Q: The target is a response regulator of citrate/malate metabolism from an unclassified Variovorax, possibly a single domain of it.

Target sequence: MPLITFVAEDSEIVLDALIQALERLVQARVIGTATTAADSIAWLVANAEEWDLAVIDLYLNQGTGLEILTAVAERLPWQRVAILAIDPADPVRETCLSLGANAVFDKSTQLESFIEFCGRAGKSASTL

Starting nanobody, numbered sequentially: EVQLLESGGGLVQAGDSLRLSCAASGRPVDTLAVGWFRQAPGKEREFVAAISAFGDSTYYADSVKGRFTISRDNAKNTVYLQMNSLKPEDTAIYYCAANFLNLDLRFFGSQDYSYWGQGTQVTVSS

Co-folded model of the target and the binder:
């Protein structure tokens, strides 16, 4: 079963790479994307029962991933949220986790762990 | 783990062409962002060219644009650097570097790559 995925990312090049990685390496299906925190929140709330994984770039040109995290802090038990960030320091990582993120990954050094996490999220969603 | 092995270096005259190879093992090369860097004696390592994971987005230092071409052959798990119109200032040790994916779009710094080859010497005589 494909992992139904939403991606918040304001760079078209990064977004294309994320979609290819998710669909080719994780067997995900990306059904929604947004470039701002506000549009991400709107999509995730309107589709509150439709997604298994949200991949959120912490720093967007308009708004932050922290706003998105706060908006989806209460969600279905299998829904997972992964934060991607450039060089996330420990205080930033801890803040994201306290706001309900399931994991935080450095976009340059932790992408293998990110892919591994996504594979696990798919198994959790399918094994209800 | 990813291992990279450069080959194809040598001594050539100005104006000649040379093709460097970077053979990857441990992971399919299309899952890697791959960059070429070079270091001349007494100078810092500098960016030359890069190719993105999965896609064919390519990036070049201004000093090599139009002369160098980076490409990928997935069947051979190898990335190439075709170097045309070589100049004496292209003389350096050339290093292949790779990172899994590369979602931060940072291709230009050596700190952006986790895996490195041992280097191959290119010498361009006058």
């Amino acid at each position: 079963m494909p992992l139904i995925t939403f991606v918040a990312e304001d760079s078209e090049i990064v977004l294309d790479a994320l979609i290819q990685a998710l669909e080719r390496l994780v067997q995900a299906r990306v059904i929604g994307t947004a470039t701002t925190a506000a549009d991400s929140i709107a999509w995730l709330v309107a589709n509150a029962e439709e997604w298994d994984l949200a991949v959120i770039d912490l720093y967007l040109n308009q708004g932050t991933g922290l706003e998105i995290l706060t908006a989806v802090a209460e969600r279905l038990p299998w829904q997972r949220v992964a934060i991607l960030a450039i060089d996330p320091a420990d205080p930033v990582r801890e803040t994201c986790l306290s706001l309900g993120a399931n994991a935080v990954f450095d976009k340059s050094t932790q992408l293998e762990s990110f892919i591994e996490f996504c594979g696990r999220a798919g198994k959790s969603a399918s094994t209800l | 783990e990813v291992q990279l092995l450069e080959s194809g270096g040598g001594l050539v005259q100005a104006g000649d062409s040379l093709r460097l190879s970077c053979a990857a093992s441990g992971r399919p090369v299309d899952t890697l962002a791959v960059g070429w860097f070079r270091q001349a004696p007494g100078k810092e390592r500098e960016f030359v060219a890069a190719i993105s994971a999965f896609g064919d987005s390519t990036y070049y230092a201004d000093s090599v644009k139009g002369r160098f071409t980076i490409s990928r052959d997935n069947a051979k798990n190898t990335v190439y650097l075709q170097m045309n119109s070589l100049k004496p200032e292209d003389t350096a040790i050339y290093y292949c570097a790779a990172n899994f994916l590369n979602l931060d779009l940072r291709f230009f710094g050596s700190q952006d790559y986790s895996y490195w080859g041992q280097g191959t010497q290119v010498t361009v005589s006058s």

All structures and binding outcomes here are computed predictions, not measurements.

In the first trial, is G109S an upgrade over the starting binder?

A: Yes, it is a predicted upgrade. Neither glycine nor serine at this CDR3 position keeps steady contact with the target. Elsewhere, binder F54 trades target L25 for A17, and binder L103 loses target L18, but these shifts don't explain the gain. This variant becomes the template, the best design so far.

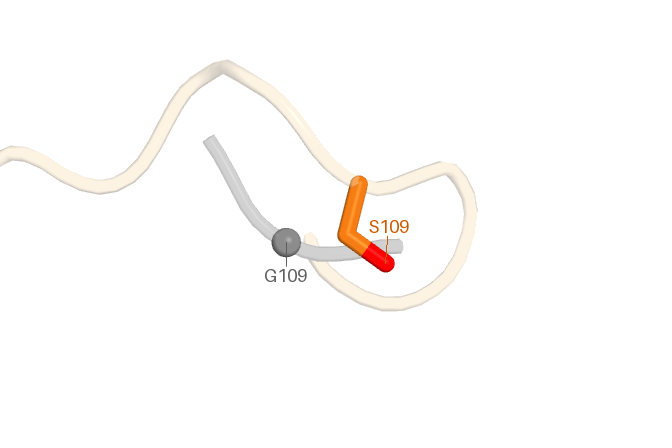
G109S, old side chain gray and new orange, with no target residue (blue in other close-ups) near enough to draw. The close-ups each come from a single predicted structure, whose polar contacts are dashed; some don't hold up in repeat predictions, and the text doesn't count them.

Q: Were the binder to carry F54L/L101F, how would it fare?

A: Likely far worse than the template, with no reliable bound arrangement predicted. Binder F54, in CDR2, lies against target A17, Q20, A21 and R24, while CDR3's L101 meets target A21 and L111. Leucine may cover too little of that helical surface, or phenylalanine may crowd position 101; this trial can't separate them.

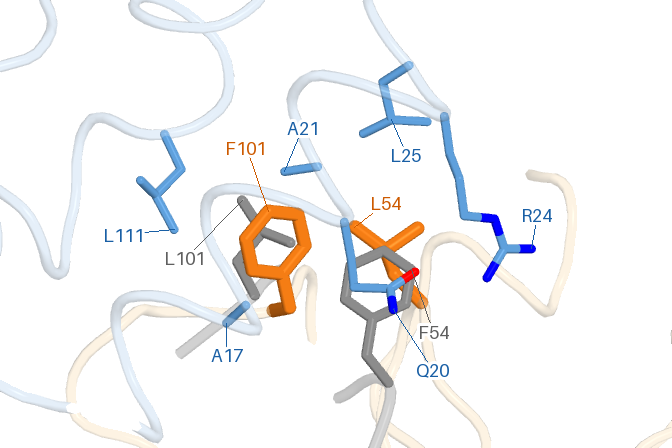
F54L/L101F with target A17, Q20, A21, R24, L25 and L111.

Q: Would the D104S/R106Q variant bind less well than the template?

A: No, it is predicted to bind about as well. Binder D104 rests against target I86 and S108, whereas serine only grazes them and K107. Position 106 swaps a faint contact with target S108 for one with I86. Neither charge seems essential, and the template stays.

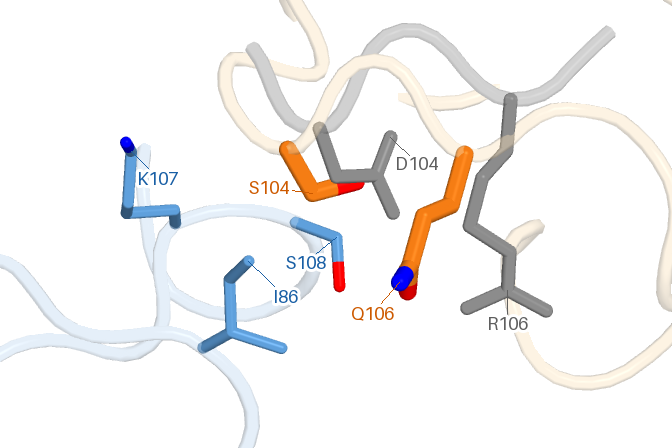
D104S/R106Q with target I86, K107 and S108.

Q: Assess whether F100L damages binding.

A: It does; predicted binding suffers badly, and no convincing complex emerges. Binder F100, in CDR3, spans target L25, L111, E112 and I115. Leucine is also hydrophobic, so this largely nonpolar patch probably needs the ring's size and flat shape.

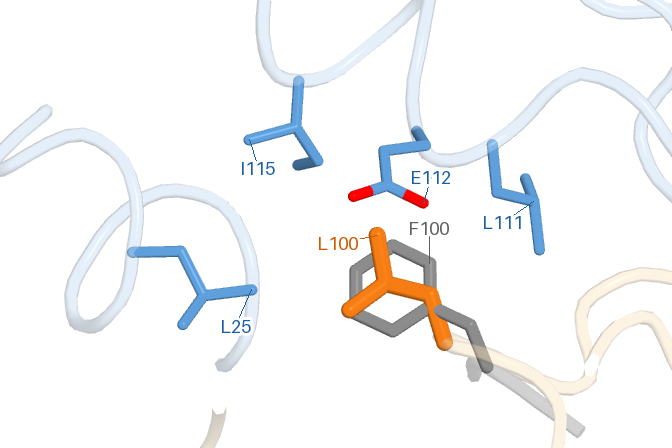
F100L with target L25, L111, E112 and I115.

Q: Is L103I an upgrade over the template?

A: No, it is a predicted downgrade. The binder's leucine sits against target V14, A17 and L111. Isoleucine keeps V14 and L111 and adds L18 and K107, but loses A17, as does binder F54. Branching next to the backbone may fit awkwardly here.

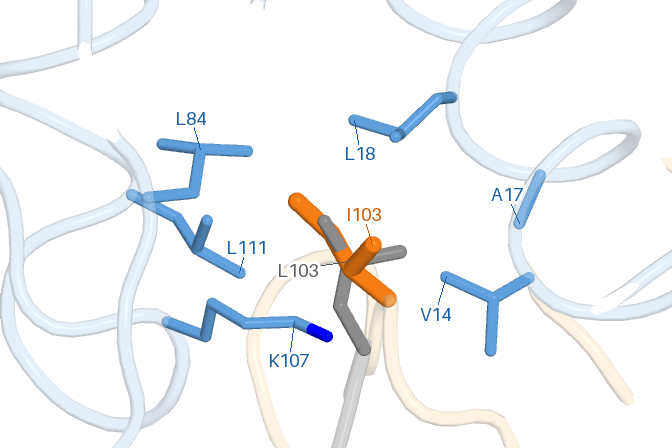
L103I with target V14, A17, L18, L84, K107 and L111.

Q: How would a binder carrying R106S fare?

A: Likely on par with the template, which stays. The binder's arginine only brushes target S108, and serine makes no lasting contact, so there seems little to lose.

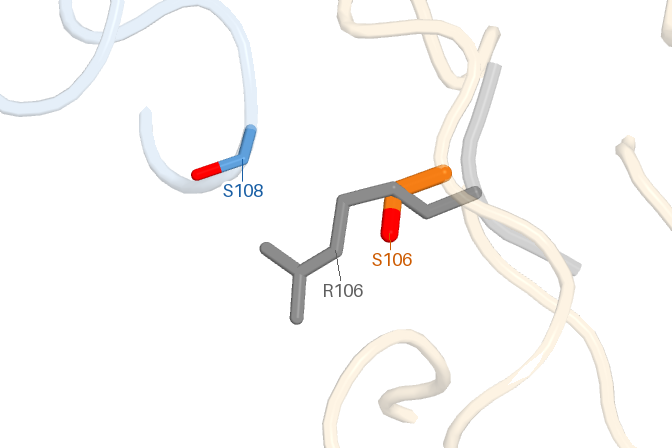
R106S with target S108.

Q: Would the P28T variant bind less well?

A: No, about as well in the predictions. This CDR1 proline has no steady target contact, while threonine skims target R24. Binder R27 also settles against target E112, without a net benefit, so the mutation isn't kept.

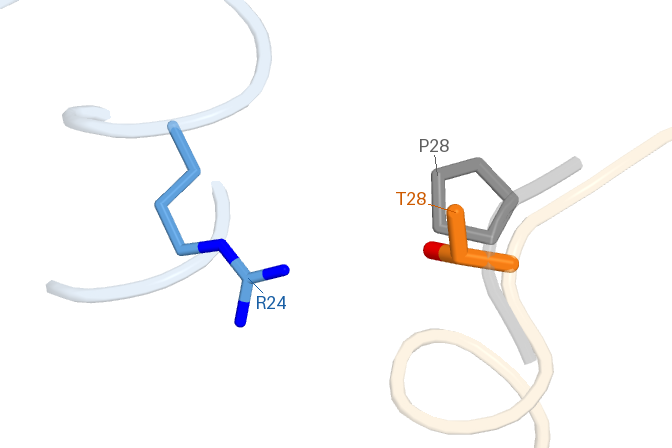
P28T with target R24.

Q: Assess whether T31E harms binding.

A: It doesn't; predicted binding is stable. Threonine and glutamate at this CDR1 position both just graze target L25, so the added charge probably stays at the rim. The template is unchanged.

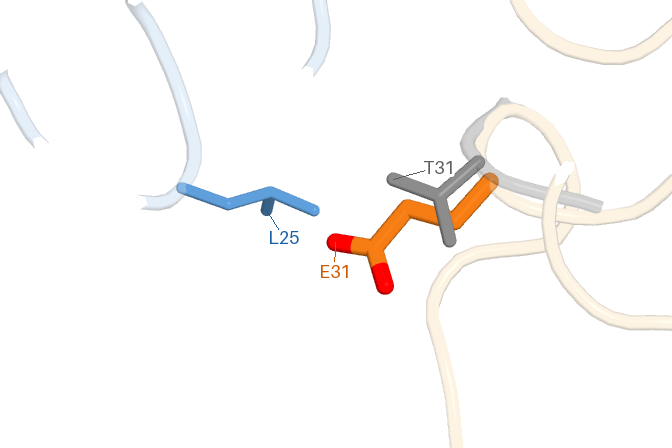
T31E with target L25.

Q: Is F100K/D104N/Y115K an upgrade?

A: No, it is a large predicted downgrade, leaving the binder's placement uncertain. In the template, binder F100 covers the patch around target L111 and I115, D104 meets target I86 and S108, and Y115 brushes target E112. Lysine would suit that nonpolar patch poorly, consistent with F100L, but the other mutations may contribute.

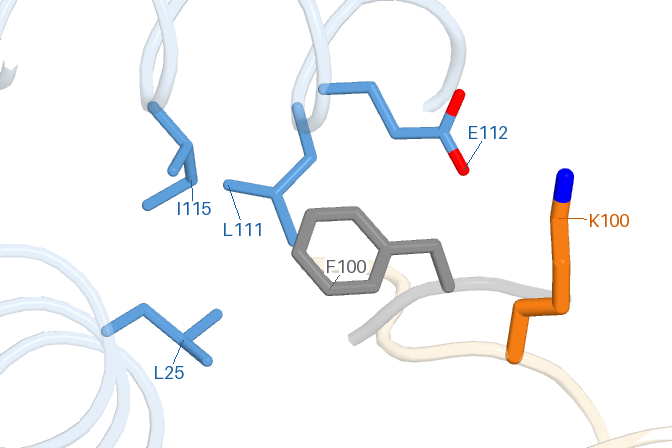
F100K with target L25, L111, E112 and I115.

Q: Were the binder to carry L101F/S114Q, how would it fare?

A: Likely far worse than the template, with no dependable complex modelled. Binder L101 nestles against target A21 and L111, while binder S114 has no steady contact. Both variants containing L101F fall sharply, suggesting too little room for a ring, though it is never tried alone.

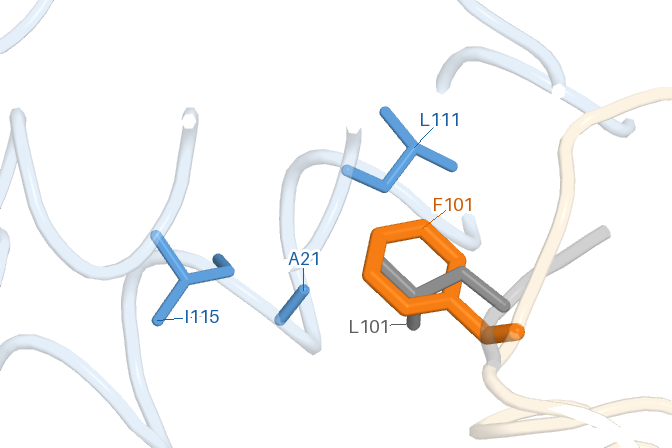
L101F with target A21, L111 and I115.

Q: Would the D30E/L103V variant bind less well?

A: Yes, far less well by prediction, and its position on the target is unresolved. Binder D30, in CDR1, forms a salt bridge with target R24, which the longer glutamate might misalign. Valine at 103 branches like isoleucine and may underfill the space by target V14, A17 and L111. Either could be responsible.

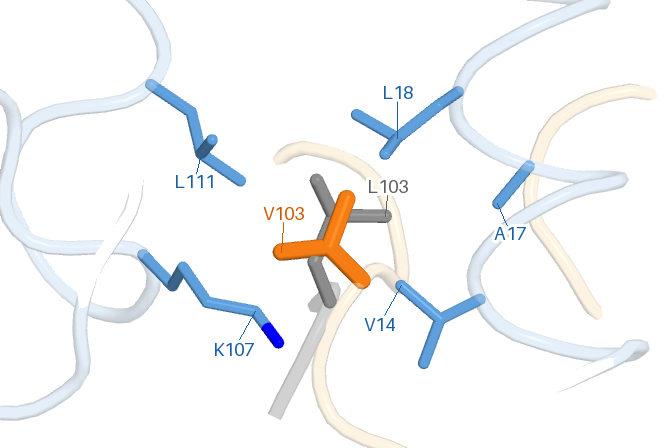
L103V with target V14, A17, L18, K107 and L111.

Q: Assess whether N99F/D104N/L105S damages binding.

A: It does; predicted binding suffers, and no trustworthy arrangement appears. In the template, binder N99 grazes target S108, D104 meets target I86 and S108, and L105 covers target I13 and V14. Serine would plausibly give up that hydrophobic cover, but no mutation is isolated.

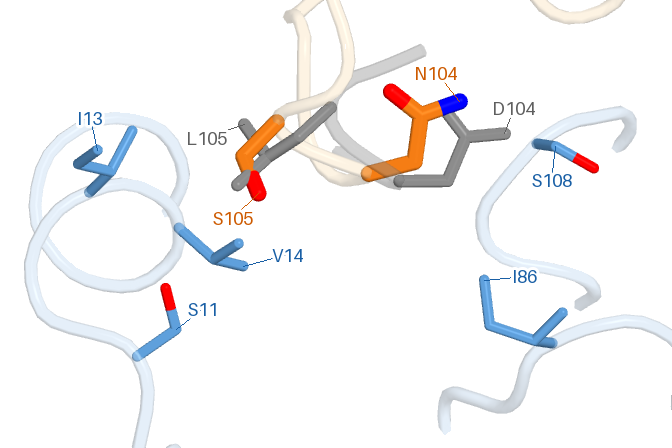
L105S and D104N with target S11, I13, V14, I86 and S108.

Q: Is F54T/L103I/R106T an upgrade?

A: No, it is a steep predicted downgrade, without a credible complex. L103I is already unfavorable alone, and binder R106 only brushes target S108. The further drop may reflect losing the binder's F54 ring from target A17, Q20, A21 and R24.

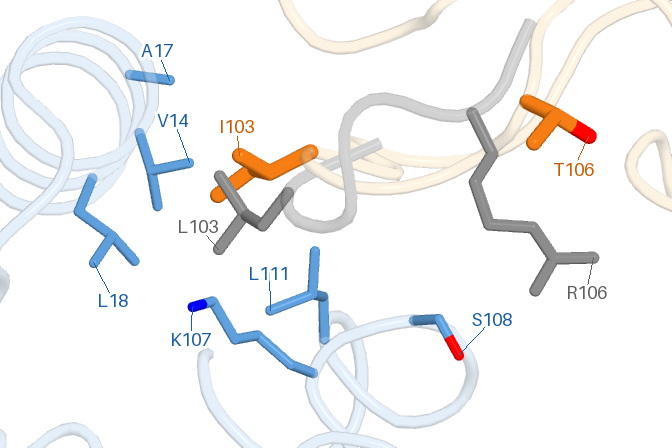
L103I and R106T with target V14, A17, L18, K107, S108 and L111.

Q: How would the binder fare with S52L/L103F/R106S?

A: Likely better than the template, which it replaces. Binder F103 keeps leucine's contacts with target V14, A17 and L111, adds L18, K107 and F114, and hydrogen-bonds to K107 through its backbone. Binder L101 gains target I115. In CDR2, L52 grazes target I13, where serine had no steady contact, while S106 loses arginine's faint contact with target S108. R106S is neutral alone, so the ring filling a hydrophobic hollow is a plausible cause, though S52L may share the credit.

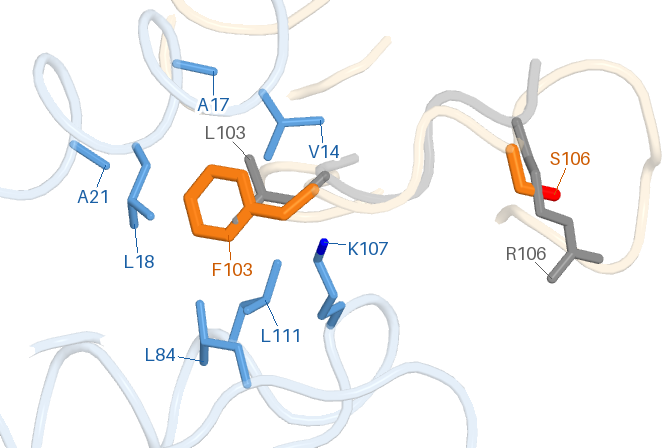
L103F and R106S with target V14, A17, L18, A21, L84, K107 and L111.

Q: Would the G55S/S110E variant bind less well than this new template?

A: No, it is predicted to bind better, and both mutations are kept. Binder S55, in CDR2, lightly touches target I13, where glycine had no steady contact. Binder position 110 has none before or after. So small a change in contacts doesn't explain the gain.

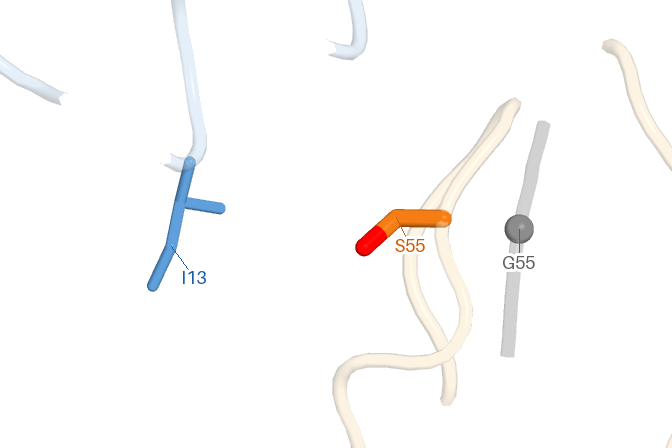
G55S with target I13.

Q: Which design is best overall?

A: That last variant, carrying S52L/G55S/L103F/R106S/G109S/S110E. It is predicted to bind far better than the start, with moderate confidence in the modelled interface.

Final sequence: EVQLLESGGGLVQAGDSLRLSCAASGRPVDTLAVGWFRQAPGKEREFVAAILAFSDSTYYADSVKGRFTISRDNAKNTVYLQMNSLKPEDTAIYYCAANFLNFDLSFFSEQDYSYWGQGTQVTVSS

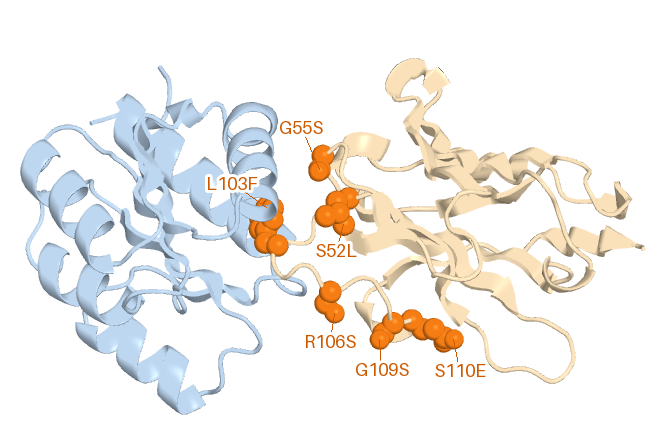
The final complex, target pale blue and binder pale orange, with side chains that differ from the start as orange spheres.

Q: What does this target want from a binder?

A: The predictions favor hydrophobic side chains of the proper shape against its helices. From CDR3, that means phenylalanine at 100 over target L25, L111 and I115, leucine at 101 by target A21 and L111, and phenylalanine at 103 among target V14, A17, L18 and L111. Binder F54 covers the helix face from target A17 to L25, and binder L105 meets target V14.

Polar contacts surround this core in the final model. Binder R27 and D30 form salt bridges with target E112 and R24, binder N99 and D104 hydrogen-bond to target S108, and the backbone of binder F103 bonds to target K107. Binder positions 28, 31 and 106 tolerate the polar replacements tried, as does 104 with serine.

The predictions argue most directly against leucine at binder position 100 and isoleucine at 103. On evidence from combined mutations only, they also discourage a charge at 100, a ring at 101, valine at 103, and smaller side chains at 54 or 105.